Scientist: Our target is the protein component of ribonuclease P from Actinomycetota. Its site combines a helix, a strand and neighbouring loops.

The target sequence is MIGRLGTRGDFDALRRHGQRARSGPLQLQFLASVSTPRSTRVGYAIGRSVGNAVIRNRTRRRLRSIMTDLSSSESLLPCGDYLIRVQPAASQATFTELKDWTQTMLSDLKARS

The starting nanobody, numbered sequentially rather than by an antibody scheme, is QVQLAESGGGLVQAGGSLRLSCAASGRTLNIEYEGWFRQAPGKERDFVAGIGVRTGSTYYADSVKGRFTITRDNYKNTLYLQMDSLKPEDTAVYYCKGAVYDESRGILIFVWGQGTLVTVSS

Folding the sequences together gives this model.
Amino acid sequence: MIGRLGTRGDFDALRRHGQRARSGPLQLQFLASVSTPRSTRVGYAIGRSVGNAVIRNRTRRRLRSIMTDLSSSESLLPCGDYLIRVQPAASQATFTELKDWTQTMLSDLKARS
Amino acid sequence: QVQLAESGGGLVQAGGSLRLSCAASGRTLNIEYEGWFRQAPGKERDFVAGIGVRTGSTYYADSVKGRFTITRDNYKNTLYLQMDSLKPEDTAVYYCKGAVYDESRGILIFVWGQGTLVTVSS
């Protein structure tokens, strides 16, 4: 289930104009925001193919923890909207694997700025 | 929506101390993590210290370890940064940042305060 990022237009704008990165079973879409300059929003697209509700909720919680950890350790996340899209293999990954893939995607996006 | 407001900045001589505060307010105060960042002129914003709200776990940048102490008053929803043994290189605008999970929308939101200037003179 895709996390909500405000209105429906936010999802379309990310899809159409967002920068993309991939690592392992994860994809990250990022769109810089001029409409909310003091906040950054992170949504999660975790479809039913990833697993049942218990598995999907656990995956979401792990990714949420990872984003918080990475945001506080070194790098500043650019202001904007982030969507983490999850493929089925992510449900079987370790926390360390999920963190490494997420960190790689964030680094790739930063390298393009 | 959660709002963060920093205070306590000012001018202090090297070797001195200063205590920053960050008051959190808003309709839903589900803050999971808070931290301090700083930005010197012409530089990127750098991590200073962070604290997990529920766990109380603290984290520090190497450059401030042993000199700065982060604490949080969960009753007042106020984050503090005690800064001791200040050096001229600590001069920066200090920002409070919160990680807020909005359960109803299923999104993680990072919120920043407006910043408070700290100037350390030699």

Colleague: All structures and outcomes here are computed, with no affinity measured. In the starting model, the binder's CDR3 pairs with the target strand at T40 and V42, while CDR1 meets the helix at R64 and T68.

Scientist: The first trial combines G106L and F110L in CDR3. G106 grazes target V42 and Y44; F110 hydrogen-bonds to T40 backbone to backbone and rests against T40, T68, S71 and L77. Is predicted affinity enhanced?

Colleague: No, greatly diminished. No reliable pose emerges, and either replacement could be responsible.

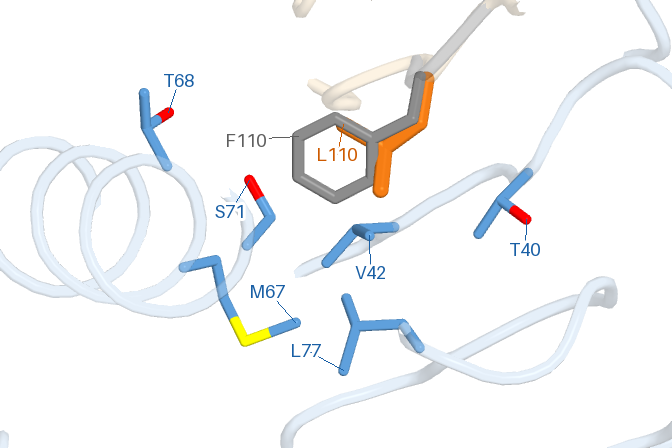
F110L near target T40, T68, S71 and L77, with the old side chain gray, the new orange and target residues blue. These views use one predicted model apiece and draw its polar contacts as dashes; the text goes by what most predictions agree on, which may be fewer bonds.

Scientist: Is binding predicted to be better with F110L alone?

Colleague: No, far worse, again without a dependable pose. This design probably relies on the ring to bridge the target's strand and helix.

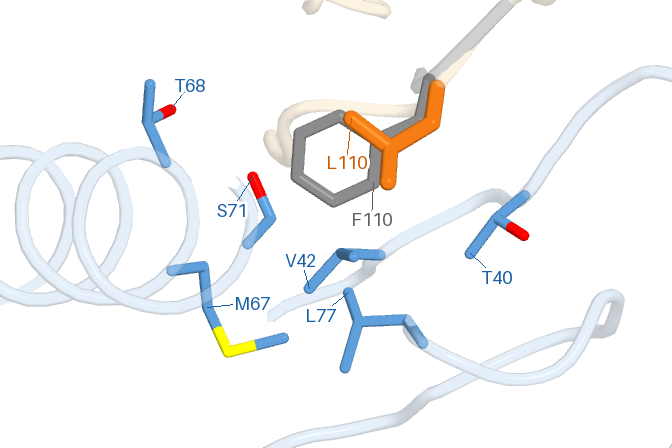
F110L overlaid on the earlier pose, near target T40, T68 and L77.

Scientist: E32 in CDR1 forms a salt bridge with target R64. Before I order E32D, is it expected to hurt binding?

Colleague: Yes, badly, and the binder cannot be placed reliably. Aspartate keeps the charge but may fall short in this setting.

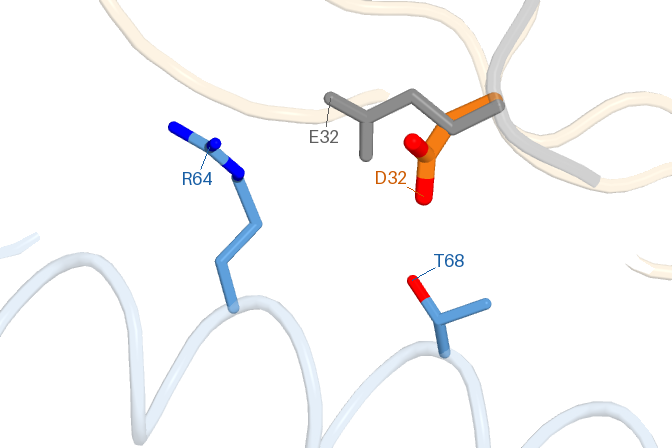
E32D overlaid on the earlier pose, near target R64 and T68.

Scientist: Classify the predicted effect of E32I, S104R, L108G and F110H together. Besides the E32 and F110 contacts, S104's backbone bonds to target R4, and L108 pairs with V42's backbone and touches R64.

Colleague: Strongly affinity-reducing, with no credible pose. Losing an acid and hydrophobic bulk could both matter.

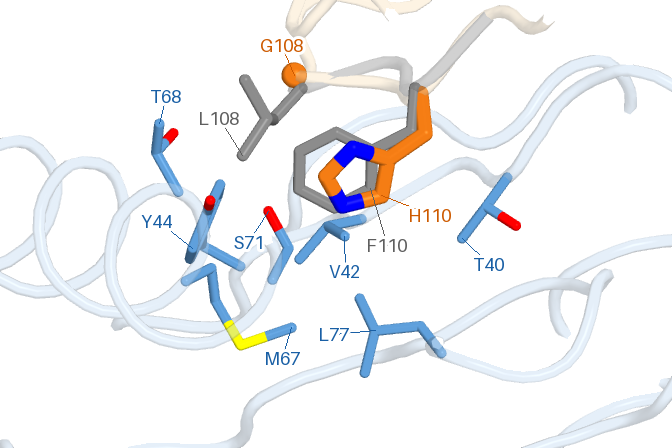
F110H and L108G overlaid on the earlier pose, near target T40, V42 and M67.

Scientist: True or false: E32W, replacing that salt-bridging acid, would outperform the running best in the predictions.

Colleague: False, it would badly underperform, with its placement uncertain. Tryptophan is bulky and cannot complement the charge of target R64.

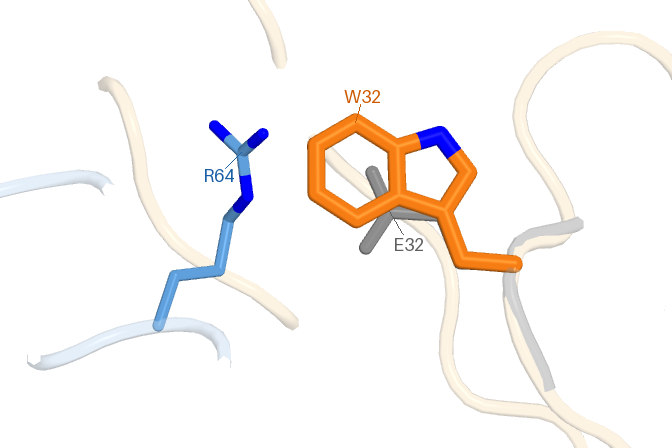
E32W overlaid on the earlier pose, beside target R64.

Scientist: Next come Y101F, I107S, L108I and I109M. Y101 lies against target R64, I107 against R4, L5, R41 and V42; L108 pairs with the strand, which I109 skims. Is predicted affinity enhanced?

Colleague: No, comparable, but the pose changes. I108 meets target G24 and W101, S107 brushes Q87, and the other replacements find no lasting partner. That says little about the original site, and the starting design stays.

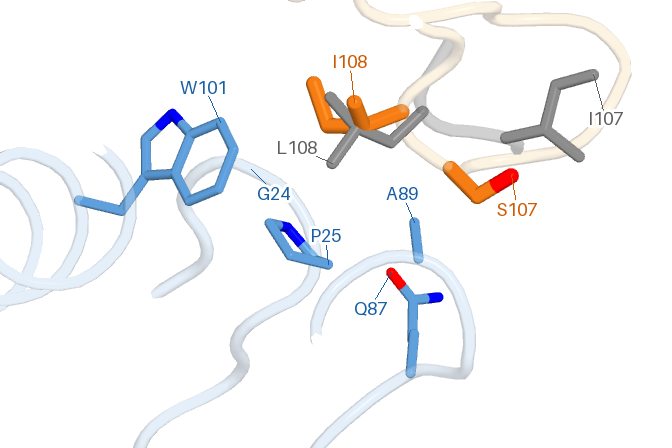
L108I and I107S, with the old binder laid onto the new pose, near target G24, Q87 and W101.

Scientist: Now G52Y in CDR2 and R105Y join G106L and F110L. G52 has no stable contact, and R105 sits near the like-charged target R41. Is predicted binding better?

Colleague: Yes, better, making this the running best. Y52 hydrogen-bonds to target D69 and S72, Y105 skims G3 and R4, L106 leans on R60, and L110 retains T40 and S71. The leucines fared poorly without the tyrosines, so new helix bonds, relieved repulsion or both probably compensate.

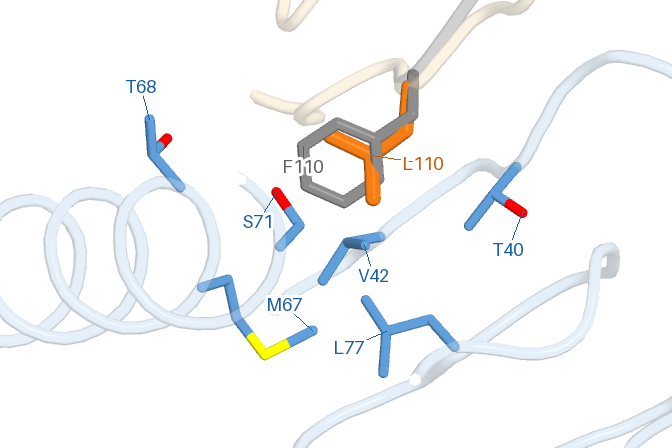
F110L near target T40, T68, S71 and L77.

Scientist: V111 in CDR3 rests on target S39. Should I expect V111H to hurt binding?

Colleague: Yes, predicted binding suffers greatly. Histidine keeps no steady contact; a compact, branched residue may suit this strand edge better.

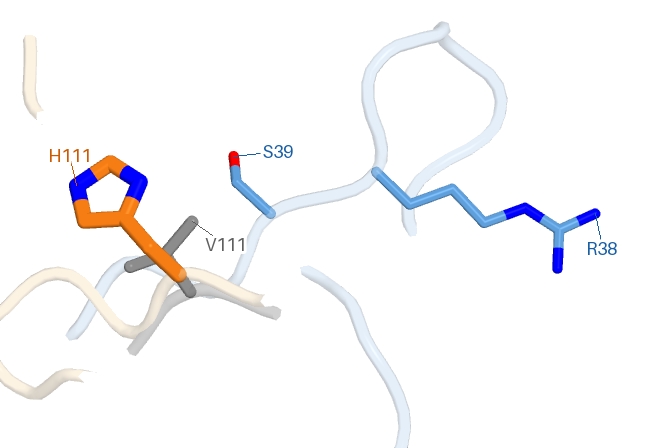
V111H near target R38 and S39.

Scientist: Classify the prediction for Y33K, K97S, Y105F and L110F. Y33 and K97 bond to the backbones of target S72 and S71 respectively, Y105 grazes R4, and L110 meets T40 and S71.

Colleague: Affinity-reducing. K33 bonds to target T68 and S72, F105 touches R4 and F110 reaches L77. However, S97 lets go and Y52 loses its bond to S72, which may outweigh those gains.

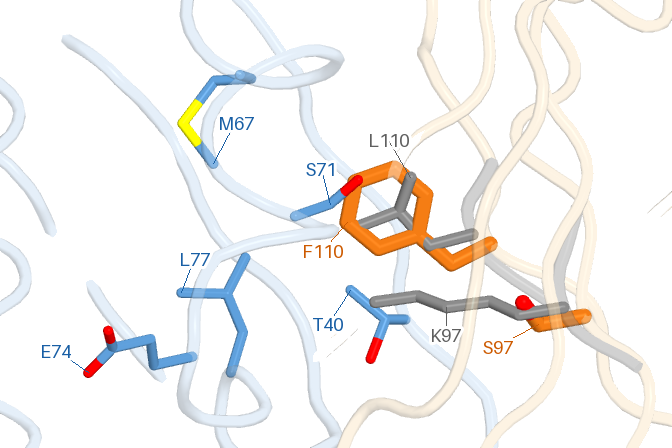
L110F and K97S near target T40, S71 and L77.

Scientist: True or false: Y33L with S104T is predicted to beat the running best. Y33 holds target S72, while S104 now has no regular partner.

Colleague: False, it falls far behind, with no trustworthy pose. Losing tyrosine's ring and hydroxyl could matter, but so could altering CDR3.

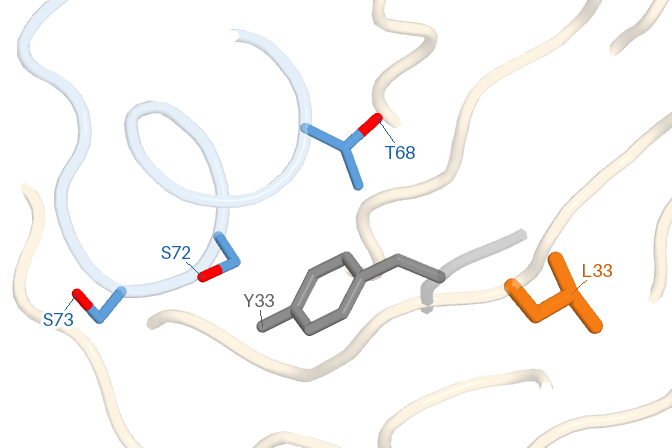
Y33L overlaid on the earlier pose, near target T68, S72 and S73.

Scientist: V100 in CDR3 has no consistent target contact. Does V100Y enhance predicted affinity?

Colleague: Yes, and it becomes the running best. Y100 also stays off the target. Binder K97 gains packing against target S71, while E32 and V111 lose some packing. The contacts don't explain the gain; perhaps tyrosine supports the loop's shape.

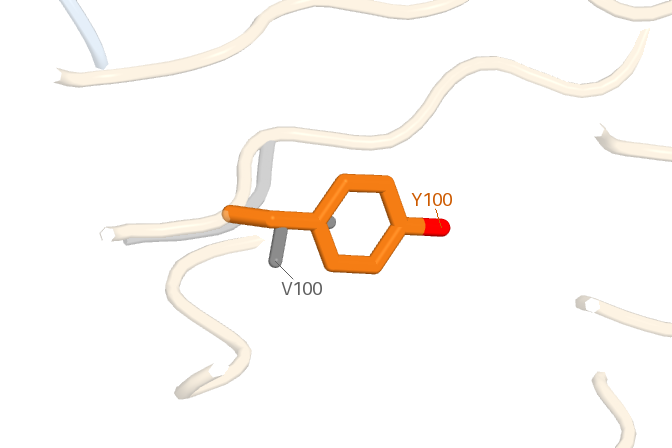
V100Y, with no target residue close enough to draw.

Scientist: Is predicted binding better with E32D plus S57K? E32 still bridges to target R64, and S57 in CDR2 has no steady partner.

Colleague: Yes, better, and both carry forward. D32 keeps the salt bridge and adds a hydrogen bond to target T68; K57 stays clear. Aspartate fared badly earlier, so its value seems to depend on context, and K57 may contribute.

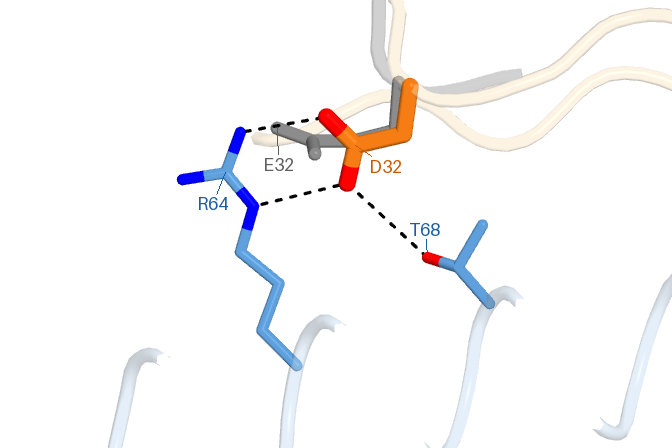
E32D near target R64 and T68.

Scientist: Y101 lies on target R64 and L106 on R60. Before I order Y101V with L106D, are they predicted to hurt?

Colleague: Yes, binding suffers. V101 still touches R64, and D106 forms salt bridges with R60 and R64, but binder D32 loses its own. The acids may compete for one arginine, and losing the ring could also cost something.

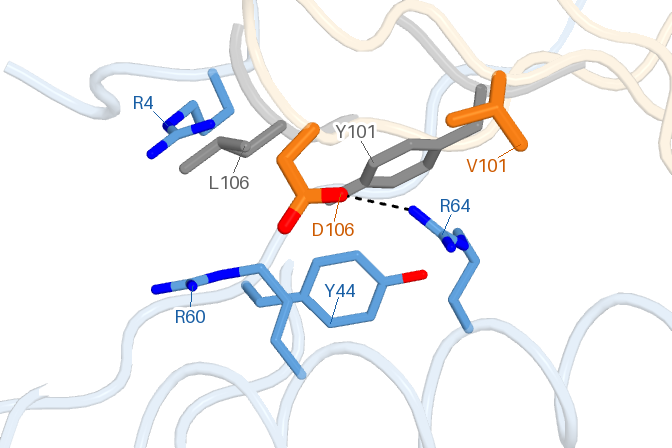
L106D and Y101V near target R60 and R64.

Scientist: Y52 hydrogen-bonds to target D69 and S72. How do the predictions classify Y52G?

Colleague: Affinity-reducing. Glycine reaches neither residue. This lone replacement isolates the tyrosine's contribution, probably as an anchor on the helix.

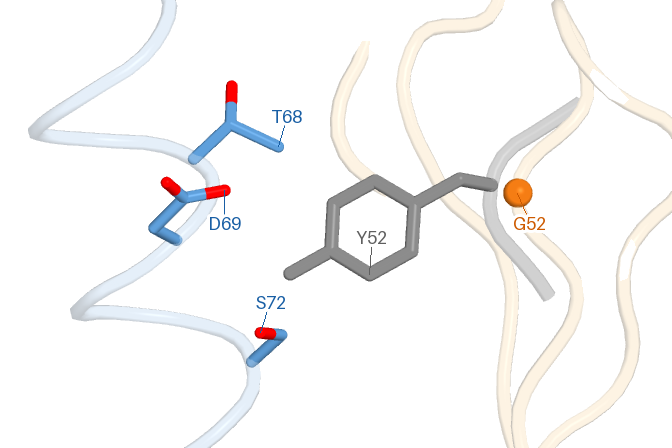
Y52G near target T68, D69 and S72.

Scientist: True or false: R54L, Y101S, L108M and V111T together would improve predicted binding. R54 is off the interface, Y101 meets target R64, L108 meets V42 and M67, and V111 grazes R38 and S39.

Colleague: False, they would underperform by far. L54 and T111 change little, and S101 scarcely reaches target R64. M108 keeps its backbone bond but shifts toward the helix, while binder D32 loses target T68 and I107 loses V42. That rearrangement may be the cost.

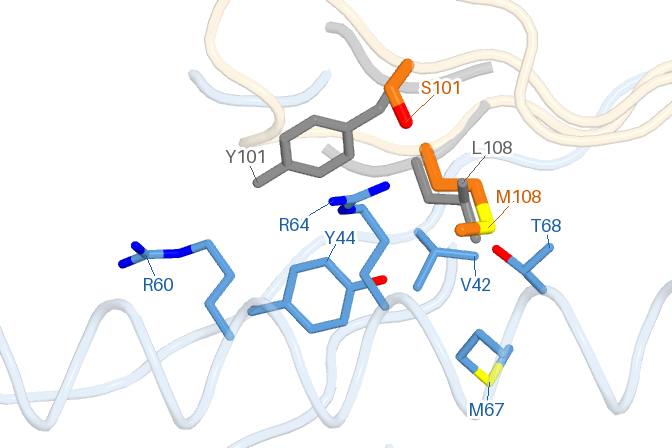
L108M and Y101S near target V42, R64, M67 and T68.

Scientist: Does Y52L with Y101D enhance predicted affinity? Those tyrosines engage target D69 and S72, and R64, respectively.

Colleague: No, it drops sharply, leaving no convincing pose. Leucine cannot make Y52's hydrogen bonds, and another acid near target R64 evidently offers no rescue.

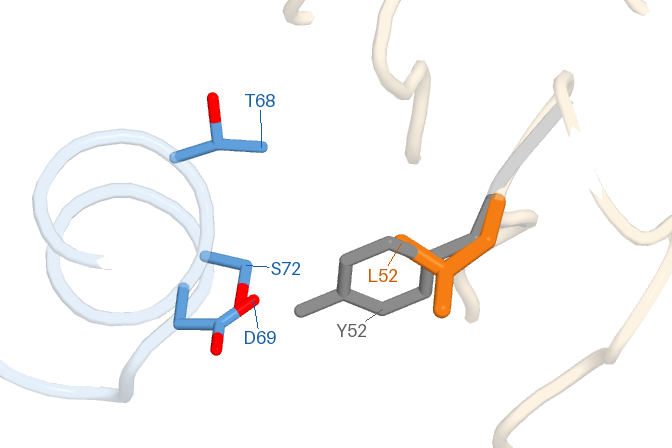
Y52L overlaid on the earlier pose, near target D69 and S72.

Scientist: Is predicted binding better with D32E, Y100V, L106G and L110F, all starting residues? Currently D32 holds target R64 and T68, Y100 touches nothing steadily, L106 meets R60, and L110 meets T40 and S71.

Colleague: No, far worse. F110 adds target T68, but E32 keeps only the salt bridge, G106 leaves R60 and V100 remains detached. Those losses may contribute, though no single reversion can be blamed.

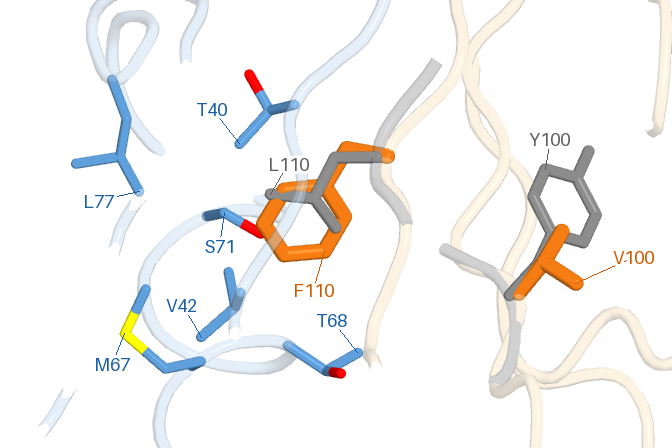
L110F and Y100V, with target T40, T68 and S71 among the residues drawn.

Scientist: Would D32N, Y105W, L108E and V111I be expected to hurt? D32 bridges to target R64, Y105 now bonds to R4 and touches G6, L108 covers V42 and M67, and V111 skims S39.

Colleague: Yes, predicted binding suffers severely, and no pose is dependable. Neutralising the acid and putting charge against a hydrophobic patch are both plausible causes.

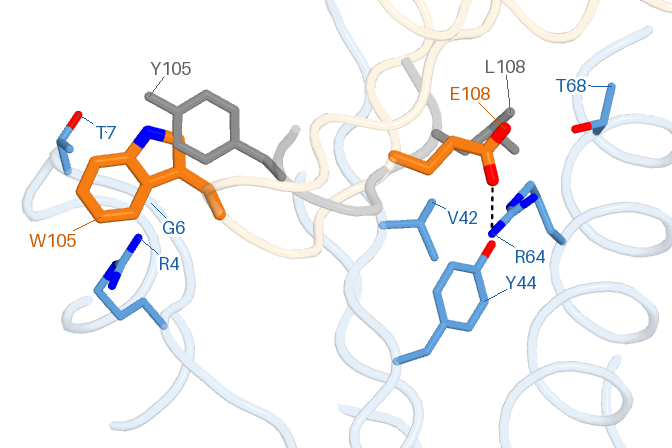
L108E and Y105W near target R4, G6, V42 and R64.

Scientist: Classify the prediction for Y33H, R54P, L106I and L110I. Y33 rests on target S72, R54 has no stable partner, L106 touches R60, and L110 touches T40 and S71.

Colleague: Strongly affinity-reducing, without a reliable pose. Proline might distort CDR2, or the isoleucines might fit poorly; the causes cannot be separated.

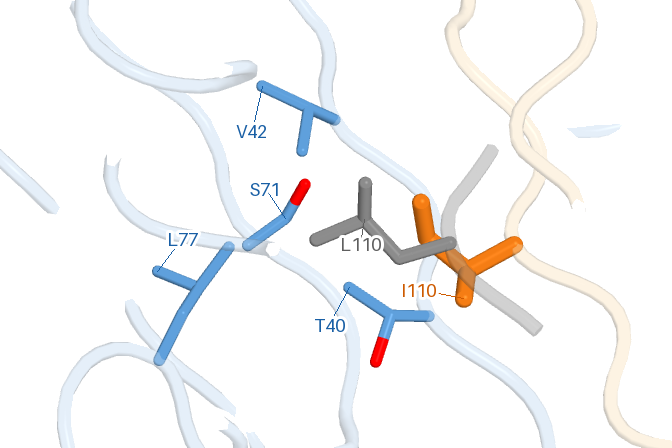
L110I near target T40, V42, S71 and L77.

Scientist: Which design comes out best overall?

Colleague: The one carrying E32D, G52Y, S57K, V100Y, R105Y, G106L and F110L. Its predicted binding is far better than the start's, with a confidently modelled interface.

Its sequence is QVQLAESGGGLVQAGGSLRLSCAASGRTLNIDYEGWFRQAPGKERDFVAGIYVRTGKTYYADSVKGRFTITRDNYKNTLYLQMDSLKPEDTAVYYCKGAYYDESYLILILVWGQGTLVTVSS

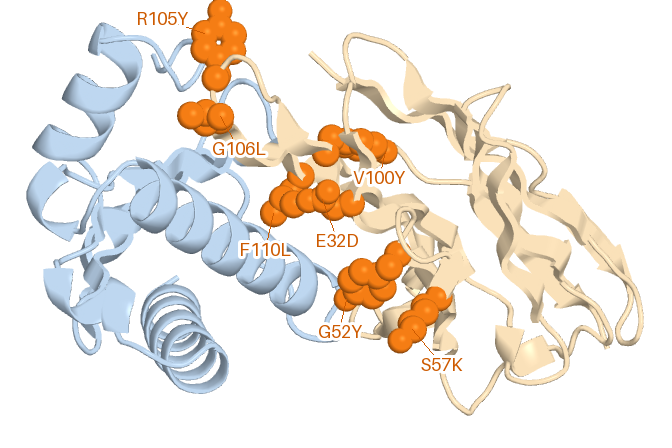
The final complex, with the target pale blue, the binder pale orange and side chains differing from the start as orange spheres.

Scientist: So what does this target want from a binder?

Colleague: The predictions favor a grip on both strand and helix. Binder L108 and L110 pair with the backbones of target V42 and T40, supported by hydrophobic I107, while framework W112 and Q114 meet target R38. Along the helix, they favor an acid at binder position 32 for target R64, Y52 for D69 and S72, Y33 against S72, K97 for S71, and Y101 and L106 against the arginines. Binder Y105 engages target R4, and Y100 seems to help indirectly.

The best-supported choices are Y52, Y100 and valine rather than histidine at 111, each tested alone. D32 and L110 appear to suit only the remodelled binder. The predictions discourage removing the acid at 32 and, less certainly, adding acids around target R64 or putting charge at binder position 108.